Q: A lone tryptophan sits among the helices that form the binding site on this target, ATP synthase subunit delta from Chloroflexota. The starting design is a 64-residue minibinder with two helices.

Target: MKAETSARDYASGFLAAAVEHWSQHLTVLADRLENDALLRPLSDQAQEFAGRNATLTGLLPTDFGKLEVDLLQVLLSRGDLSKLREVVAELNAILQRTVAGTQTVAVTSAQSLSESDRNALQDKFSAQFGAGLEFHYTEDPALLGGMIVRVGDKLIDTSVASRLSRMREQLAAAVR

Starting binder: SNKLTLEEAIELGNASADFDLSPFYEALKGRESTAEAKELEENFAKSMRAEMMERALALYAAQQ

This is the structural model for those sequences.
């Protein structure tokens, strides 16, 4: 359900704050790892994982939790510690999509949209509403031209039919 | 009311734990995982699920 999704809507701010907390921890480590003398040995896949892990563990503040340590071990095993900032951003996005659910973008247009038109809409709406949008396209010639786009509880109506209806109402009000 | 019930907190914890990490692994280098790397990835996913449930229950507990 939309705006009345109870536990998920209520908790979205809570999960954002929790994600920000562990993101701050990982950013401190990311800052330390800008020092190539620390990063290079950890990223050297020719070295045994156990030795690299021992070195990494010695760099961690004592207040790092199990979640942070387990994430860092994944990155260590793949040689991707240099990507730590990007990784944190992607995990935050996954959690936000999981709590909020996949948002649907329903596009109703008077005529078929070309692939170029669809790509432009997808780029525009992803920039405004974030990744994880699911686009559904429908044709309705009664619009006469333009389109109606629904995202969640928002409606964007650029159809010719709606413009003509508003003009008709304005003319009716002026004659009265 | 505005407060979570215990049942709602459990539902939030379960929903928050129902995530797909495929986009995360696609953002990393496209190497095949070794058996050791797969175990580490499973450990992380398990810890993340546990953390989401713990945070949901803590939100409920803080309202009491």

How are its variants judged?

A: Every structure is predicted, and every outcome is computed from the modelled interface rather than measured. Each variant carries edits to the binder and is compared with the template, the best design so far.

Q: What does Pro23His do in the first helix?

A: Pro23 rests against target Ile94. The variant ranks worse. Histidine finds no steady partner, the binder shifts, and its Phe24 loses target Leu71, Val87 and Leu91. In this setting, the compact proline may help seat its aromatic neighbor.

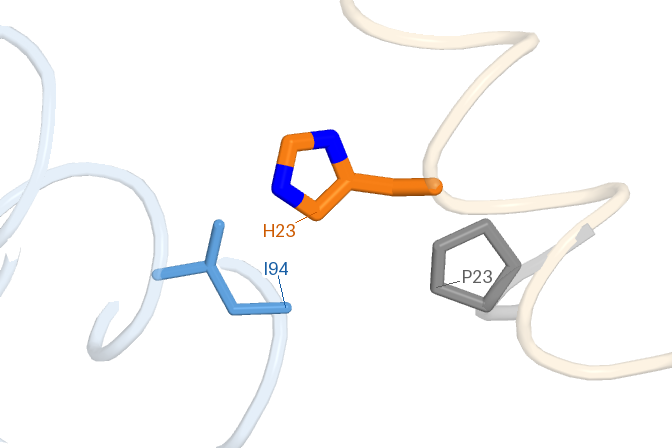
Pro23His near target Ile94, with the old binder laid onto the new pose (old side chain gray, new one orange, target residues blue). These views use one predicted model apiece and draw its polar contacts as dashes; the discussion ignores those that don't recur across predictions.

Q: And Phe24Tyr, next door?

A: Phe24 nestles among target Leu71, Val74, Val87 and Leu91. The edit is predicted to be severely damaging, and the binder cannot be placed reliably. Tyrosine's hydroxyl is probably costly to bury among these nonpolar side chains.

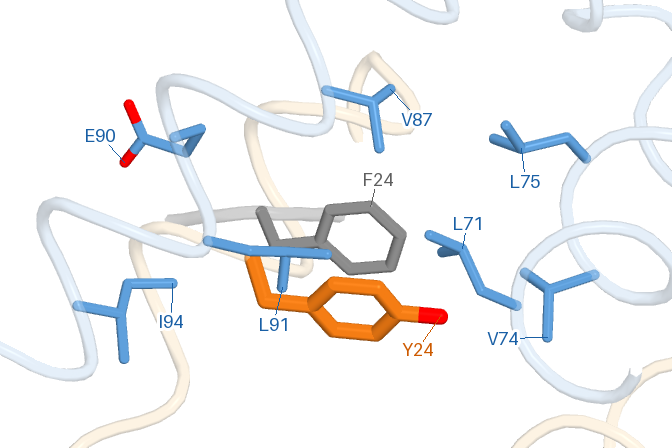
Phe24Tyr laid onto the earlier pose, near target Leu71, Val74, Val87 and Leu91.

Q: How does Leu40Gln fare in the second helix?

A: Leu40 lies against target Phe49 and Gln73. This variant ranks far worse, with no dependable pose. A polar amide likely covers the target's aromatic ring less well than leucine does.

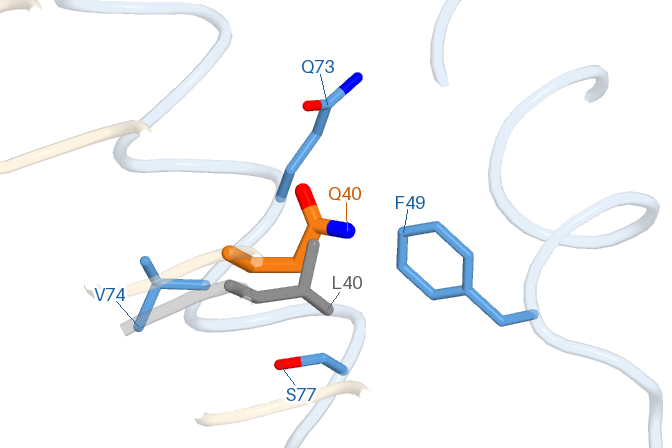
Leu40Gln with target Phe49, Gln73, Val74 and Ser77.

Q: What about Glu8Arg/Ala56Val?

A: Glu8 grazes target Ala7, and Ala56 grazes target Phe14. The pair underperforms badly in silico, leaving the binder's position uncertain. Either the charge reversal or valine, whose branched shape suits helices poorly, could be responsible.

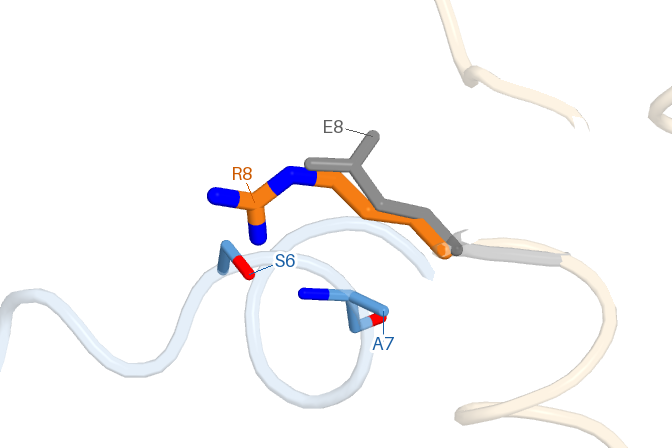
Glu8Arg laid onto the earlier pose, near target Ser6 and Ala7.

Q: What happens with Asn43Asp?

A: Asn43, in the second helix, only brushes target Asp70. The edit is predicted to be highly damaging. No convincing pose emerges, plausibly because the new negative charge repels that aspartate.

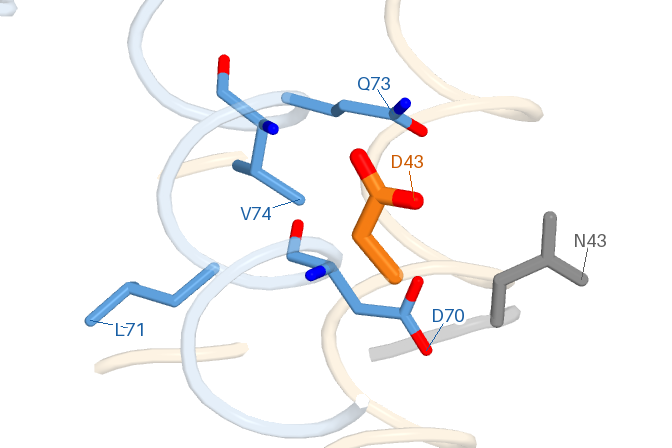
Asn43Asp laid onto the earlier pose, near target Asp70, Leu71, Gln73 and Val74.

Q: And Ala56Leu/Leu59Met?

A: Both sit late in the second helix by target Phe14, which Leu59 contacts firmly and Ala56 faintly. The variant ranks far worse, and its placement is unresolved. Crowding at 56 or a more flexible chain at 59 might disturb the fit.

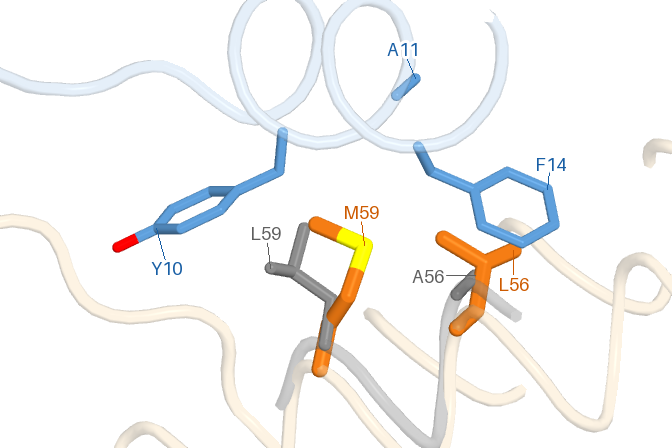
Ala56Leu/Leu59Met with target Tyr10, Ala11 and Phe14.

Q: What comes of Phe24Ala?

A: It removes the ring from among target Leu71, Val74, Val87 and Leu91. The variant greatly underperforms in silico and has no reliable pose. Alongside the tyrosine result, this suggests the patch needs both bulk and nonpolar character.

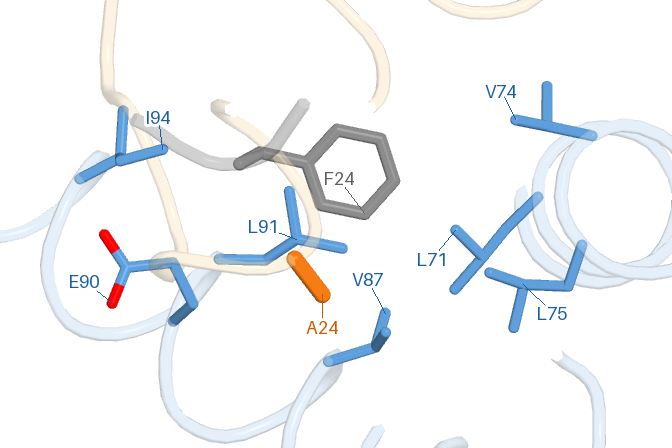
Phe24Ala laid onto the earlier pose, near target Leu71, Val74, Val87 and Leu91.

Q: How about Leu12Ala/Arg31Ile?

A: Leu12, in the first helix, meets target Ala11. Arg31, in the connecting loop, lies along target Arg78 and hydrogen-bonds to its backbone. The combination is predicted to be very damaging, with the pose left in doubt. Alanine offers less surface and isoleucine's side chain cannot hydrogen-bond, so either loss may matter.

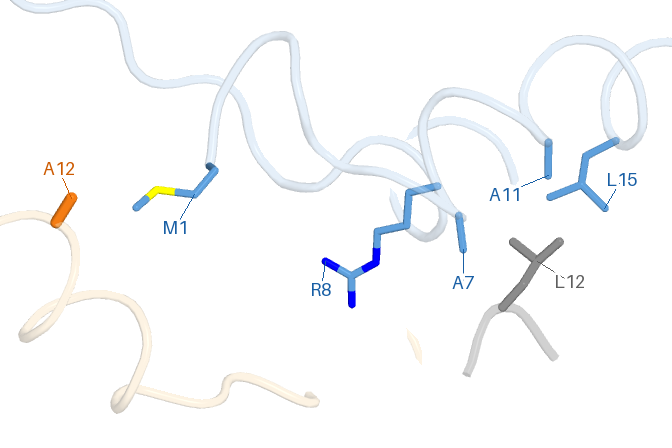
Leu12Ala laid onto the earlier pose, near target Ala7, Ala11 and Leu15.

Q: And Phe24His/Arg31Trp?

A: Phe24 occupies the patch around target Leu71 and Val74, while Arg31 holds target Arg78. This pair ranks far worse and yields no trustworthy placement. A polar ring probably suits that patch poorly, though the bulky tryptophan may contribute.

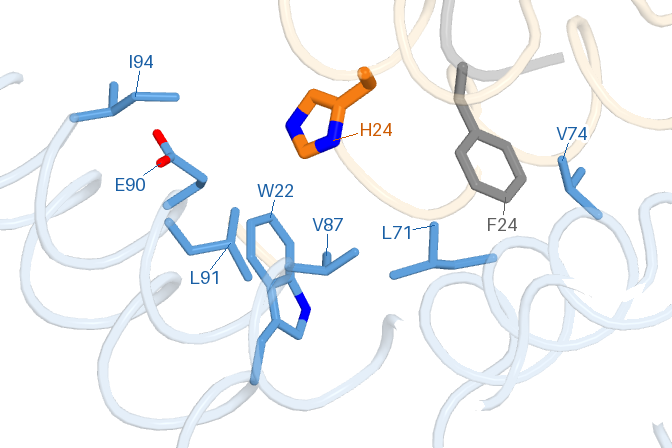
Phe24His with target Trp22, Leu71, Val74, Val87 and Leu91.

Q: What does Met48Leu do?

A: Met48, midway along the second helix, touches target Leu67 and Leu95. The edit is predicted to be strongly advantageous, and this variant becomes the template. Leucine keeps the same partners, so the contacts alone do not explain the gain. A less flexible hydrophobic chain may settle there at lower cost.

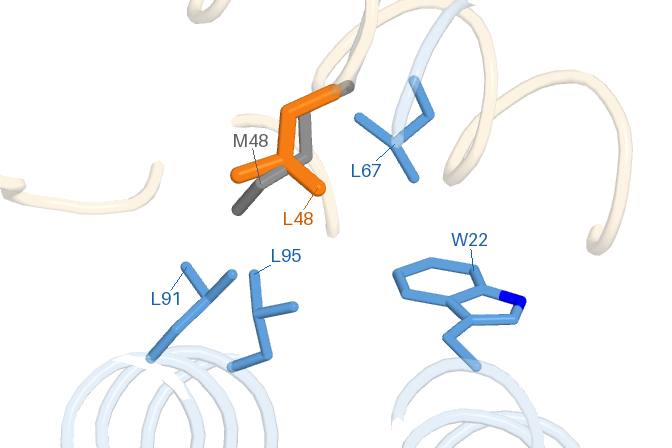
Met48Leu with target Trp22, Leu67, Leu91 and Leu95.

Q: How does Ser33Pro/Ala37Gln compare?

A: Ser33, in the loop, skims target Arg78, and Ala37, early in the second helix, skims target Ser77. The variant outperforms the template in silico, and both edits are kept. Gln37 hydrogen-bonds to the backbone of target Ser77, while Pro33 stays marginal. Binder Lys29 also gains hydrogen bonds to target Arg78 and Gly79, though some nonpolar contact is lost elsewhere. Glutamine's reach, a stiffer loop or both may help.

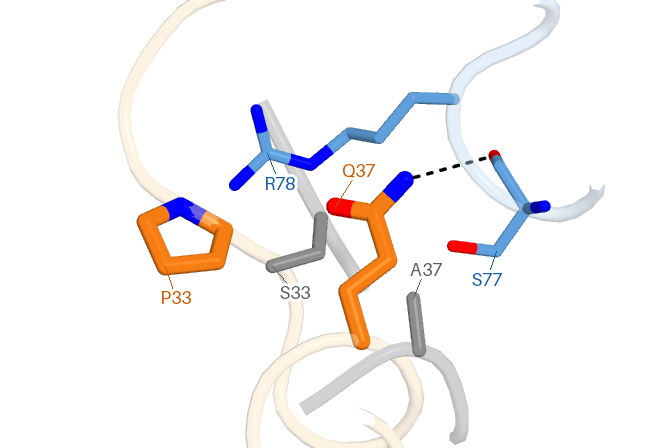
Ser33Pro/Ala37Gln with target Ser77 and Arg78.

Q: What about Leu48His?

A: Leu48 sits against target Leu67 and Leu95. With histidine, the design ranks far worse and its pose becomes unreliable. Given methionine's showing too, this spot seems to favor a nonpolar side chain of leucine's shape.

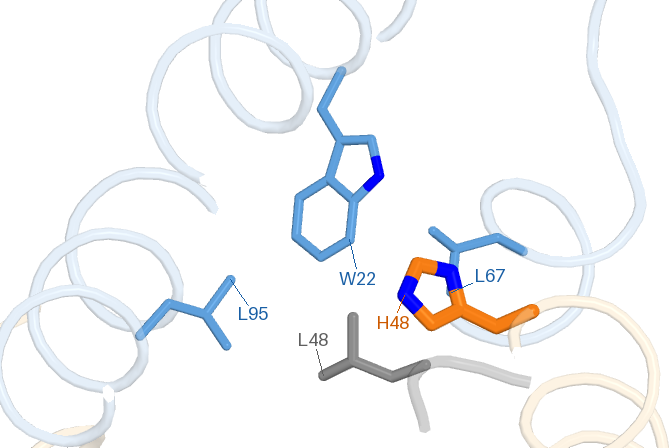
Leu48His laid onto the earlier pose, near target Trp22, Leu67 and Leu95.

Q: And Phe24Ala/Arg55Leu?

A: Here Phe24 contacts target Leu71, Val74, Leu75, Val87 and Leu91, while Arg55 lies over target Phe14 and Ala18. The variant underperforms heavily in silico. Ala24 reaches only target Glu90 and Leu91, whereas Leu55 keeps arginine's partners and adds target Leu15. Losing the ring is the likelier cause, since Phe24Ala alone is predicted to damage the starting design.

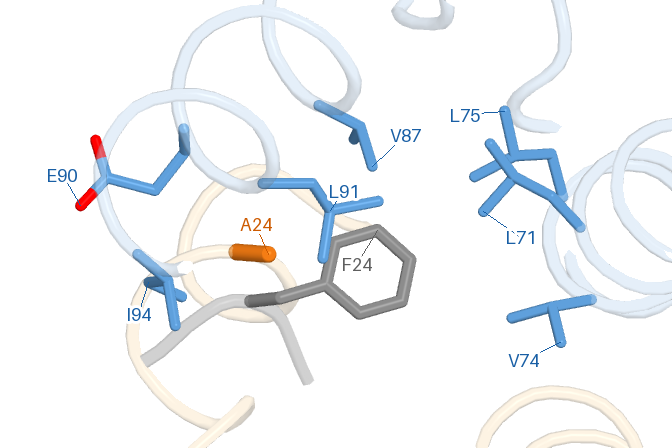
Phe24Ala with target Leu71, Val74, Val87, Glu90 and Leu91.

Q: What follows from Pro23His/Pro33Ser?

A: Pro23 leans on target Ile94, and Pro33 scarcely reaches target Arg78. Together the edits are predicted to be severely damaging. Ser33 hydrogen-bonds to that arginine, but His23 has no stable contact, and the pose shifts so that binder Phe24 loses target Leu71 and Val87. The added bond apparently cannot repay the lost packing.

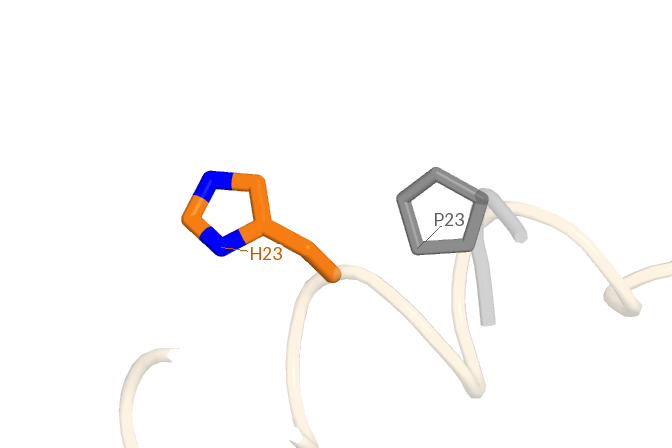
Pro23His with the old binder laid onto the new pose and no target residue near enough to draw.

Q: And Asp20Leu/Pro23His?

A: Both positions face target Ile94 from the first helix, Asp20 only just reaching it. The variant ranks better and becomes the template. The binder shifts, with Leu20 meeting target Leu15 and Trp22, and His23 touching target Ile94 and hydrogen-bonding to Asp153. The binder's N-terminal stretch gains contacts with target Tyr10, Leu164 and Arg168, while its Phe19 and Phe24 give up some old ones.

Since the other His23 variants underperform in silico, trading a charge for leucine at 20 plausibly supports a pose in which histidine is useful. Asp20Leu is not tested alone, however.

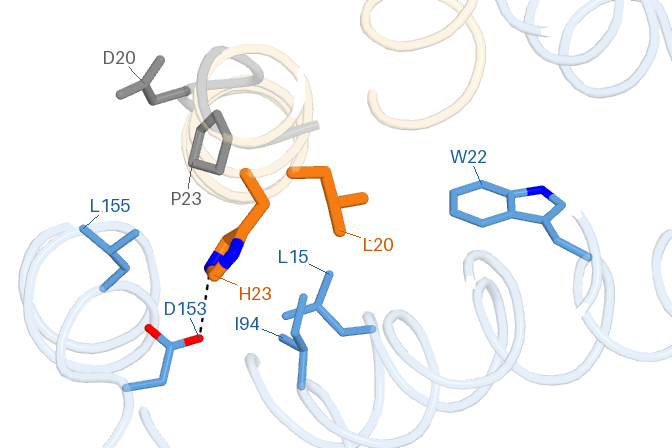
Asp20Leu/Pro23His near target Leu15, Trp22, Ile94 and Asp153, with the old binder laid onto the new pose.

Q: How does Ser1Asn/Gln37Ser do?

A: Ser1 lightly touches target Arg168. Gln37 lies against target Ser77 and Arg78, hydrogen-bonding to the serine's backbone. The result ranks far worse. Asn1 remains peripheral, and Ser37 hardly reaches target Ser77. The shorter side chain at 37 is the likelier cause, although the edits are not separated.

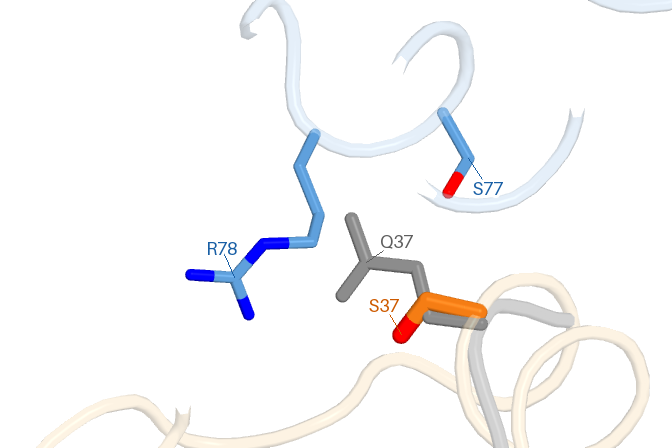
Gln37Ser with target Ser77 and Arg78.

Q: What about Leu28Phe/Gln63Leu?

A: Leu28, late in the first helix, contacts target Arg78, and Gln63, near the C-terminus, hydrogen-bonds to target Tyr10. The pair underperforms in silico. Phe28 adds target Val74, but binder Phe24 loses it, and Leu63 touches the tyrosine without bonding. Hydrogen bonds from the binder's backbone to target Arg78 and Arg168 also disappear. The added nonpolar contact may not offset these losses.

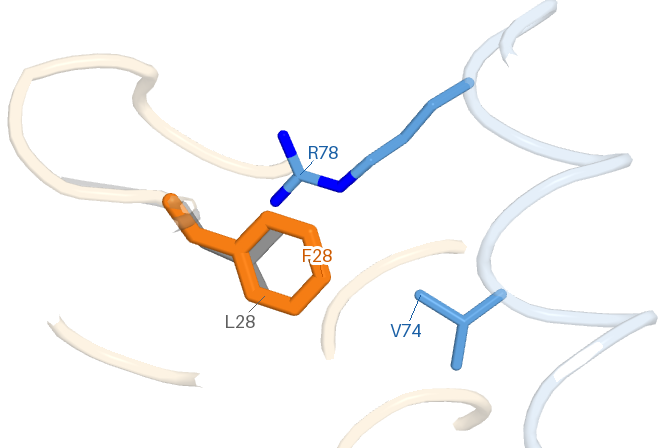
Leu28Phe with target Val74 and Arg78.

Q: And Ala56Trp?

A: In this template, Ala56 sits against target Phe14. The edit is predicted to be damaging. Trp56 reaches target Ala11 as well, but the pose shifts and the binder's N-terminal loop loses contacts with target Tyr10 and Arg168. The large ring probably pries that end away.

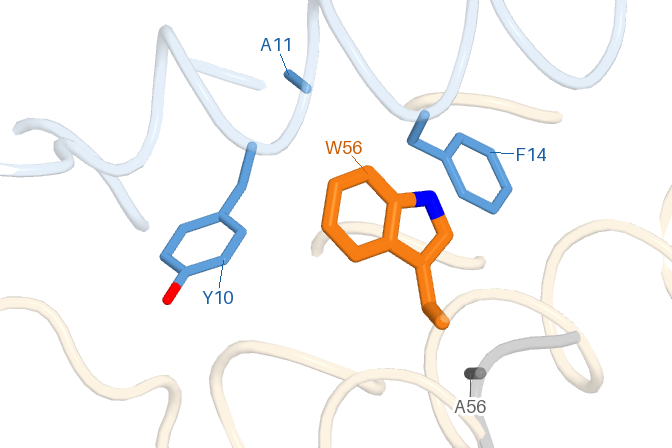
Ala56Trp with target Tyr10, Ala11 and Phe14.

Q: Which design ranks best overall?

A: The one carrying Asp20Leu/Pro23His/Ser33Pro/Ala37Gln/Met48Leu. It ranks far better than the start, and its interface is predicted with confidence.

Final binder: SNKLTLEEAIELGNASADFLLSHFYEALKGREPTAEQKELEENFAKSLRAEMMERALALYAAQQ

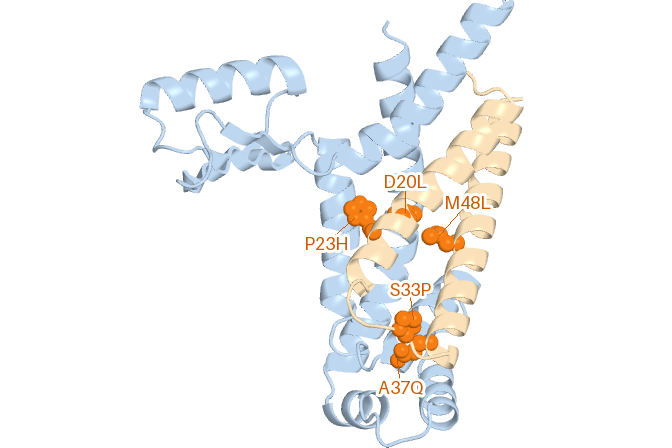
The whole final complex, with the target pale blue, the binder pale orange and side chains that differ from the start as orange spheres.

Q: What does this target want from a binder?

A: The predictions favor a closely fitted nonpolar center. The clearest case is leucine at binder position 48, against target Trp22 and Leu67. They also favor leucine at 40 by target Phe49, and phenylalanine at 24 by target Val74, though the evidence for both comes from before the pose changes. Leucine at 20, against target Leu15 and Trp22, is favored together with histidine at 23, which reaches target Asp153.

Around that center, they favor polar side chains long enough to reach a partner. Glutamine at 37, introduced with proline at 33, bonds to the backbone of target Ser77. The final model also has acidic binder residues forming salt bridges with target Arg78, Arg163 and Arg168.

The predictions disfavor polar replacements at 24, 40 and 48, a small side chain at 24, negative charge at 43 near target Asp70, and extra bulk at 56, where alanine already meets target Phe14.